Reshaping a minibinder against a ChrR-like cupin domain

Let's begin with the surface our binder covers. It belongs to a ChrR-like cupin domain-containing protein from Bacteroidota, and it is a largely polar patch of strands and adjoining loops. Acidic and basic side chains sit among serines, histidines and a tyrosine, with backbone groups available for hydrogen bonding. Facing it is a helical minibinder of 84 residues.

Here is the target: MTSVTVKESSSQTWEQVSEGVTRTSLRAEPGEKRVLIKIEAGRTYPQHSHATPDEVFVVAGTYCDPGVENGREFPAGAYLYYPPGSEHRASSPAGSEGCTILVWNSGK

And here is the starting binder: NRAARRKRSRRELERLARRFLRRVLRLYRDGRISEAELRRRVDEFEEEYGAEMVNAETRVAREMMERERDPGYAPAFEIALAST

Modelled complex:
């Protein structure tokens, strides 16, 4: 029997991915990759080739992606599904409070 | 099995991550493996050791990138760091 895994975002060690972008892994198992990402205002999560198929839920703040609805701003509570092959450039608008998003892979 | 996985210290995870990254990033820089294969190996490594390894791997990749003098490694670090 396995126990319930509990993680609180305030207790996680957040690791810098790029300037103004931090990440913490909640789970990494076959078919279960879950991360929280914090993006400071005006910053974009790094992209270098193809976006993976991902689902995004906006936990806090203001999220946008230049390739989604002409950079429409999404508040906490928004859900985005990025289908296979789509590009995503997860961002927070300049002048905002930044954002926190939950991202997970749904191909499993 | 993840349920039976022993708890490892932060330092042990970082040593494992450094050894793994040195090997796989060199292979990519040298053209021995593709970008897709690099991503696959990173994913497999992370799944083997769990979420704490993803965090340790990120710390180590950042450290290695900041100290690396060979620009041929820059694309490899970007791929490894962007992996979700």
């Amino acid at each position: 029997m396995t126990s319930v895994t509990v993680k609180e975002s305030s207790s996680q060690t957040w690791e810098q991915v790029s300037e103004g972008v931090t990440r913490t892994s909640l789970r990494a198992e076959p078919g279960e990759k879950r991360v929280l990402i914090k993006i400071e205002a005006g910053r974009t999560y790094p992209q270098h080739s193809h976006a993976t198929p991902d689902e995004v839920f906006v936990v806090a703040g203001t999220y946008c992606d230049p390739g989604v609805e002409n950079g429409r701003e999404f508040p906490a509570g928004a859900y985005l599904y990025y289908p296979p092959g789509s590009e995503h450039r997860a961002s927070s608008p300049a002048g905002s409070e930044g954002c926190t998003i939950l991202v997970w892979n749904s191909g499993k | 099995n993840r349920a039976a996985r022993r708890k490892r210290s932060r330092r042990e995870l970082e040593r494992l991550a450094r050894r793994f990254l040195r090997r796989v990033l060199r292979l990519y820089r040298d053209g021995r493996i593709s970008e897709a294969e690099l991503r696959r190996r990173v994913d497999e490594f992370e799944e083997e050791y769990g979420a704490e390894m993803v965090n340790a791997e990120t710390r180590v990749a950042r450290e290695m990138m900041e100290r690396e003098r060979d620009p041929g490694y820059a694309p490899a670090f970007e791929i490894a760091l962007a992996s979700t």

At the outset, the binder's helix 2 makes salt bridges from Asp43 and Glu46 to target Lys33. Helix 3 lies against the target's strands, meeting Glu15, Gln16, Arg23, Ser25 and Arg27. Helix 4 and the tail reach target Arg23, Tyr45 and His48, while binder Arg5 pairs with target Glu29.

All the structures and binding effects here come from computation, not measurement. We compare each candidate with the best design so far, which we call the reference.

1. Once L81P is introduced, the predicted interaction with the target weakens sharply. In the reference, binder Leu81 sits in helix 4 and hydrogen bonds through its backbone to target Arg23. The proline version cannot be placed reliably on the target. Proline restricts the backbone and has no amide hydrogen, so it may disturb both the helix and that bond.

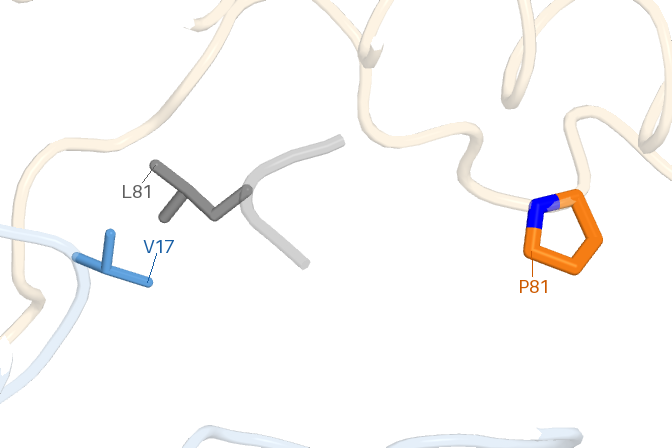
L81P laid onto the reference pose near target Val17, with the old side chain gray, the new one orange and the target residue blue. Each close-up shows one of several predicted models, with close polar atoms joined by dashes; some don't hold up in repeat predictions, and the text doesn't count them.

2. Introduced into the reference, E47Q produces a predicted gain in binding. Binder Glu47, in helix 2, rests against target Glu29, Pro30 and Lys33. Glutamine stays against Glu29 and Pro30 and adds a hydrogen bond to the backbone of target Lys108, although binder Ile79 loses touch with target His48. A plausible reading is that the neutral amide relieves repulsion from Glu29 while supplying a hydrogen bond donor. This candidate becomes the reference.

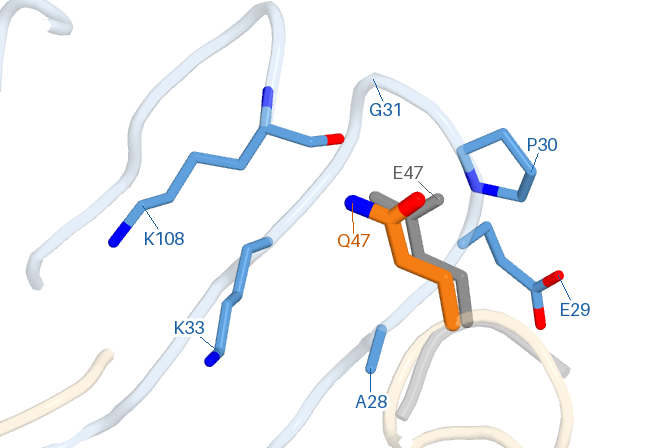
E47Q among target Glu29, Pro30, Lys33 and Lys108.

3. The computed consequence of R59F with R62Y is much weaker binding. In helix 3, binder Arg59 lies against target Glu15 and forms a salt bridge with it, and binder Arg62 leans on target Gln16. The candidate has no dependable bound arrangement. Aromatic rings cannot replace that charge pairing, which may explain the loss, but we cannot divide the blame between the substitutions.

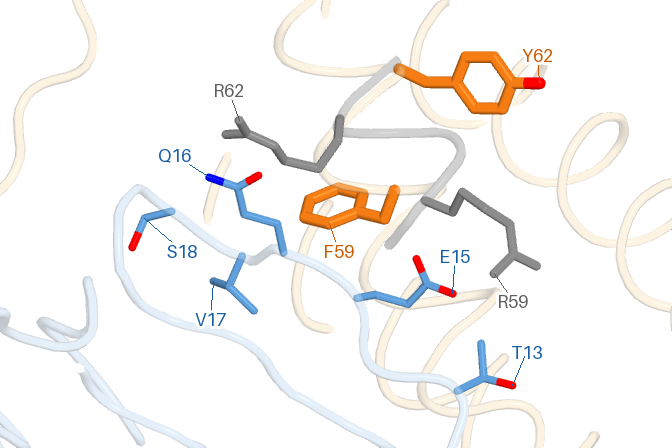
R59F and R62Y overlaid on the reference pose, by target Glu15, Gln16 and Val17.

4. With E46K, the binder is expected to hold the target far less firmly. Glu46, in the binder's helix 2, normally forms a salt bridge with target Lys33. After the charge reversal, it is unclear where the binder sits. The likely trouble is that an attractive pair has become one lysine facing another, and the reference keeps its glutamate.

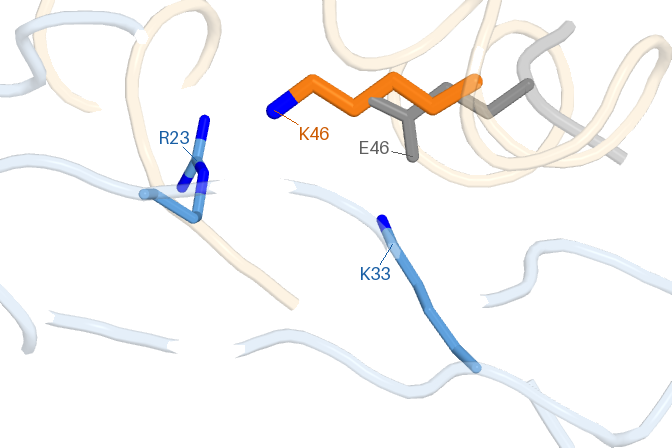
E46K placed on the reference pose, with target Arg23 and Lys33.

5. According to the prediction, L81E together with A82G makes the binder much worse at holding the target. These helix 4 positions both bond through their backbones, Leu81 to target Arg23 and Ala82 to target Tyr45, and the alanine also touches target Pro46. No convincing complex emerges after the change. Glycine may loosen the helix, and glutamate may be a poor substitute for a nonpolar side chain, but neither is tested alone.

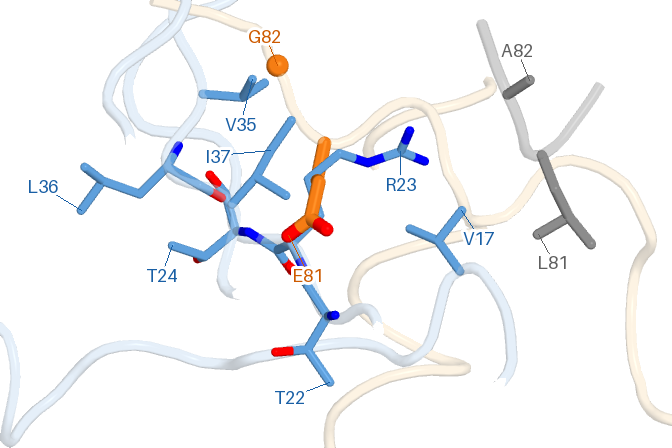
L81E and A82G superimposed on the reference pose, near target Val17, Arg23, Val35 and Ile37.

6. Once N55H and R59M are introduced, the modelled interaction weakens greatly. Binder Asn55 ties helix 3 to the backbone of target Ser25 with a hydrogen bond, and a turn further along, Arg59 pairs with target Glu15. The candidate's placement is too uncertain for us to read new contacts. Methionine has no charge and histidine presents its polar atoms differently from asparagine, so either could be responsible.

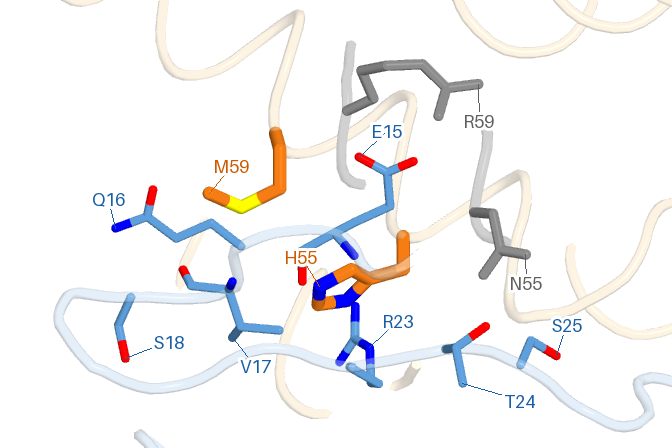
N55H and R59M on the reference pose, facing target Glu15, Arg23 and Ser25.

7. Introduced into the reference, R39K and G50A produce a large predicted loss in binding. Binder Arg39, in helix 2, only grazes target Ser49, and binder Gly50, in the loop before helix 3, just brushes target Ala28. Such faint contacts do not explain the result, and the candidate offers no reliable pose. Perhaps the loop needs a backbone shape that glycine adopts more easily, though the lysine could also matter.

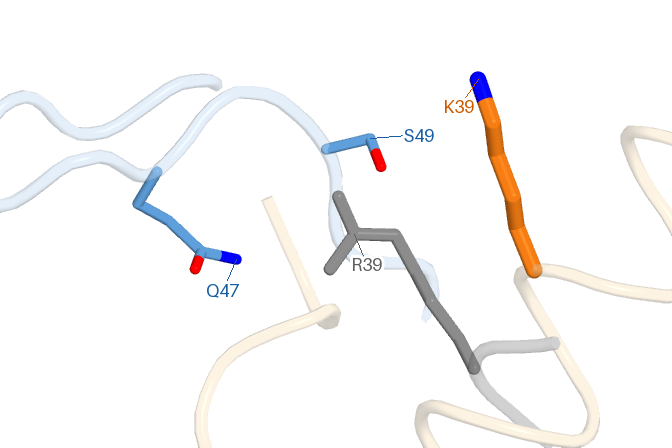
R39K laid onto the reference pose beside target Gln47 and Ser49.

8. The expected consequence of R5K with N55A is severely weakened binding. In the reference, Arg5 reaches from the binder's opening loop to make a salt bridge with target Glu29, and binder Asn55 bonds to the backbone of target Ser25. The new complex cannot be modelled with confidence. Lysine retains the positive charge, whereas alanine's side chain cannot hydrogen bond, so we might suspect N55A, without being able to single it out.

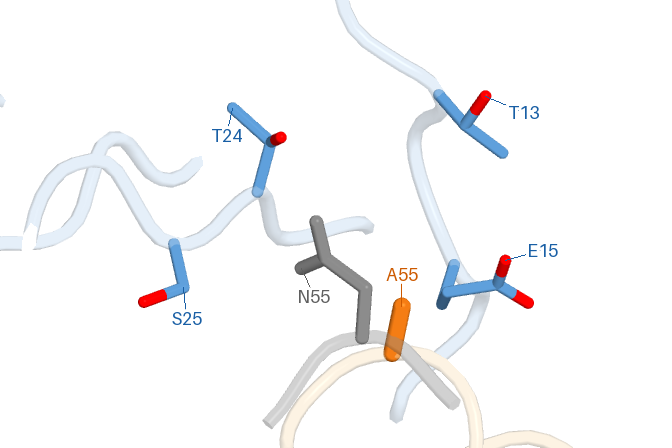
N55A with target Thr13, Glu15, Thr24 and Ser25.

9. With A51E, the binder is predicted to grip the target much less firmly. Binder Ala51, in helix 3, nestles against target Ser25 and Arg27. Glutamate keeps those neighbours, reaches target Leu26 and even forms a salt bridge with target Lys7, but it also comes close to the negative charge of target Glu29. Meanwhile, binder Gln47 loses its bond to target Lys108, and binder Thr84 loses a backbone hydrogen bond to target Lys33 and its contact with Tyr45. Repulsion and extra bulk apparently cost more than the new salt bridge returns, and alanine stays.

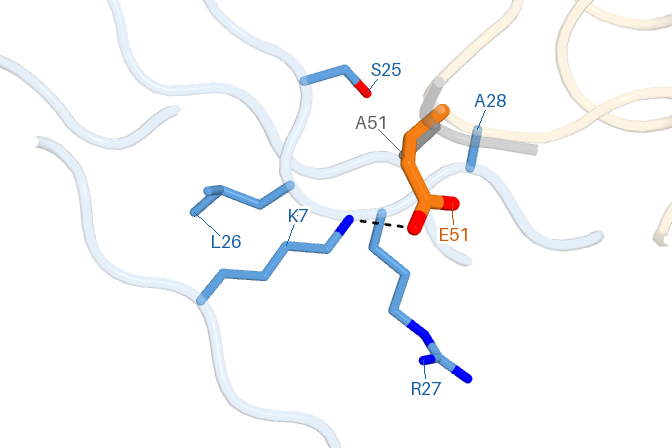
A51E beside target Lys7, Ser25, Leu26 and Arg27.

10. According to the prediction, R39Q with S83N makes the binder better at holding the target. Where binder Arg39 only skims target Ser49, glutamine hydrogen bonds to that residue's backbone. In the binder's tail, the backbone bond from Ser83 to target Arg23 gives way to a hydrogen bond from Asn83 to target Lys108, and binder Ala82 settles against target His48. Neutral amides seem to suit these polar target loops, although the credit belongs to the pair. Both join E47Q in the new reference.

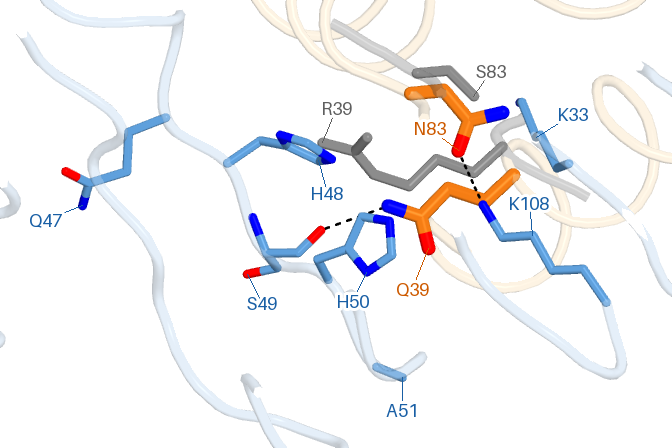
R39Q and S83N with target His48, Ser49, His50 and Lys108.

11. Once I79Y is introduced, the computed interaction becomes far weaker. Ile79, in the binder's helix 4, has no persistent target contact in the reference, and the tyrosine version finds no trustworthy placement. The contacts therefore give us no explanation. The larger ring might crowd its surroundings, but that is conjecture.

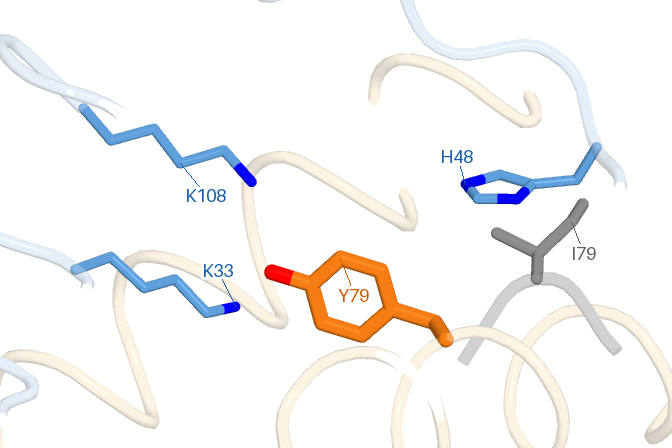
I79Y overlaid on the reference pose, near target Lys33, His48 and Lys108.

12. Introduced into the reference, L25V produces essentially no net change in predicted binding. Neither leucine nor valine at this helix 1 position makes lasting contact with the target. Elsewhere, binder Arg62 gains contact with target Val17 and binder Thr84 hydrogen bonds to target His48 and His50, while binder Asp43 loses its salt bridge to target Lys33. These shifts may roughly cancel, and the substitution is not carried forward.

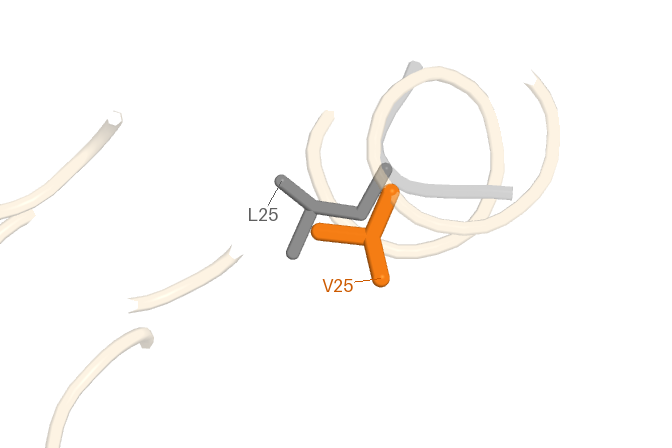
L25V, with no target residue near enough to be drawn.

13. The modelled consequence of E52D with T84P is a steep drop in binding. Binder Glu52, in helix 3, has no regular partner on the target, while Thr84, at the binder's very end, rests on target Tyr45. How the candidate would dock is unresolved. Proline could distort the tail, and aspartate is less favorable in helices than glutamate, so both might contribute.

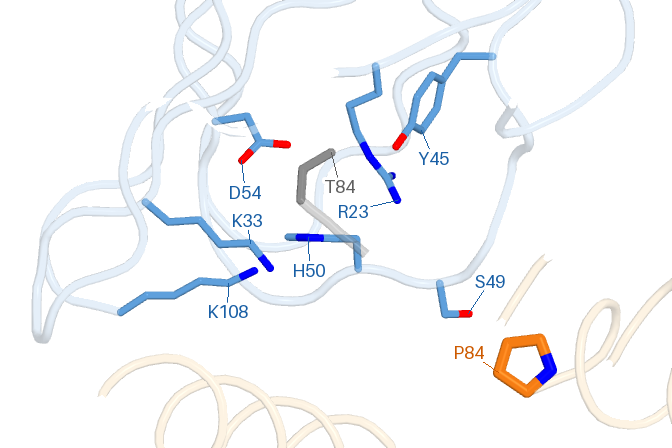
T84P set onto the reference pose, among target Lys33, Tyr45, His50 and Lys108.

14. With R5D, the binder is expected to hold the target less firmly. The salt bridge from binder Arg5 to target Glu29 disappears, and aspartate finds no stable contact in its place. Binder Arg62 picks up target Val17, evidently without making up the difference. A short, negative side chain is probably ill suited to a position that faces a glutamate, and arginine remains in the reference.

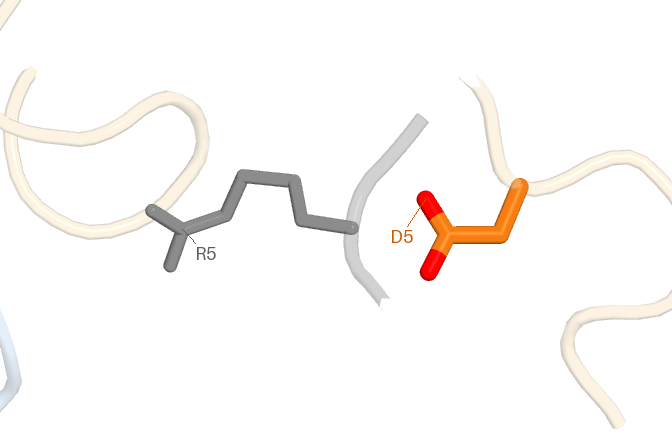
R5D with the old binder laid onto the new pose, and no target residue close enough to show.

15. According to the prediction, R59W makes the binder far worse at holding the target. Binder Arg59 provides both close packing and a salt bridge at target Glu15, and with tryptophan there is no well-defined binding mode. Here position 59 changes alone, so we can assign the loss to it. Phenylalanine and methionine, in the earlier pairs, also remove the charge, which suggests that pairing with Glu15 is what counts.

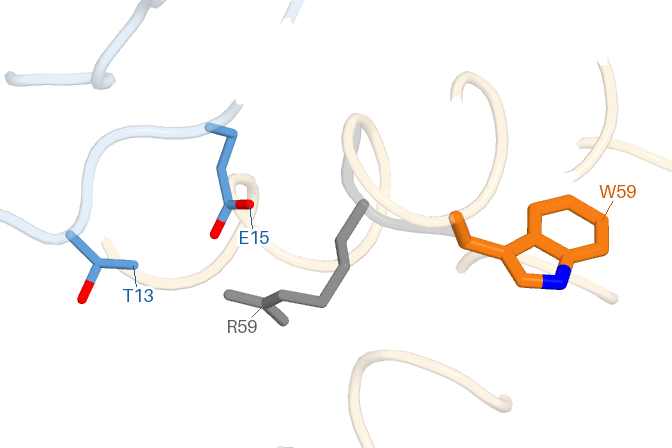
R59W superimposed on the reference pose, next to target Thr13 and Glu15.

16. Once L81M is introduced, the predicted interaction weakens. Binder Met81 preserves the backbone hydrogen bond to target Arg23 and adds contact with target Val17, so the contacts alone do not account for the decline. Taken with the proline and glutamate candidates, this hints that leucine's branched, nonpolar shape helps seat helix 4, and that flexible methionine is only a partial stand-in.

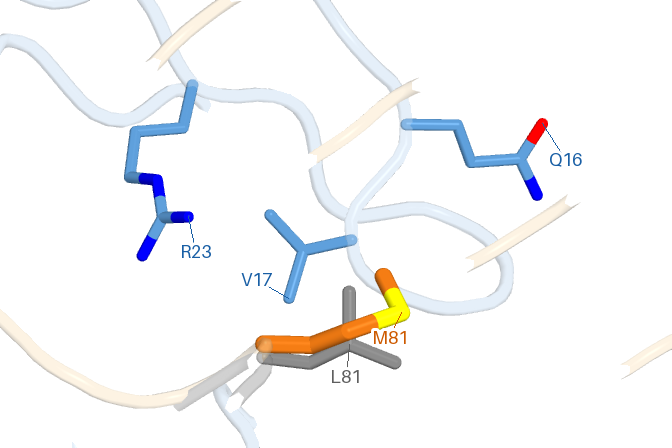
L81M alongside target Gln16, Val17 and Arg23.

17. Introduced into the reference, R5D and T84P produce a large loss in computed binding. Binder position 5 gives up its salt bridge to target Glu29, position 84 leaves target Tyr45, and neither finds a lasting alternative. The binder also shifts on the target, and its Arg62 comes away from target Gln16. Since R5D alone is less damaging, the proline appears to add a penalty, at least in this combination. Neither substitution is kept.

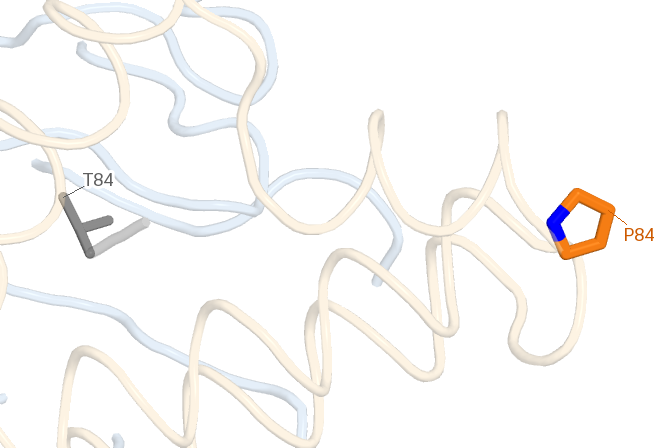
T84P with the old binder overlaid on the new pose, and no target residue within drawing distance.

The best design overall is therefore candidate 10, which carries R39Q, E47Q and S83N. It is predicted to bind far better than the starting design, and its interface is modelled with confidence.

Here is its sequence: NRAARRKRSRRELERLARRFLRRVLRLYRDGRISEAELQRRVDEFEQEYGAEMVNAETRVAREMMERERDPGYAPAFEIALANT

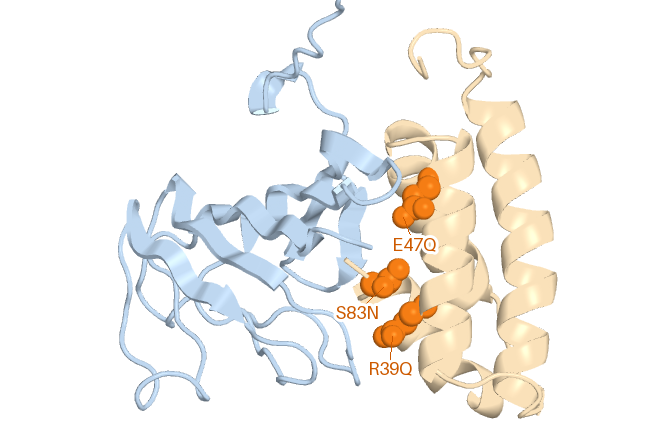
The whole final complex, with the target pale blue, the binder pale orange and the side chains changed by R39Q, E47Q and S83N as orange spheres.

So what does this target want from a binder? The predictions favor matched charges: binder Arg5 for target Glu29, binder Arg59 for target Glu15, and binder Glu46 for target Lys33. Changing any of these alone weakens predicted binding. Binder Asp43 also pairs with target Lys33 and Lys108, though no candidate tests it.

For hydrogen bonding, the predictions favor neutral amides. Binder Gln47, which bonds to the backbone of target Lys108, has the clearest support. Binder Gln39 and Asn83, reaching target Ser49 and Lys108 respectively, are supported as a pair. Binder Asn55, at the backbone of target Ser25, looks worth keeping, although it only ever changes alongside another residue.

For shape, they favor a small alanine at binder position 51, isoleucine at 79 and leucine at 81, with less direct support for Ala82 and Thr84 at target Tyr45. They argue against proline near the binder's end, bulky aromatic rings at 59 or 79, positive charge at 46, and acidic side chains near target Glu29. And as A51E and L81M show, a side chain can gain contacts while the predicted binding of the whole design gets worse.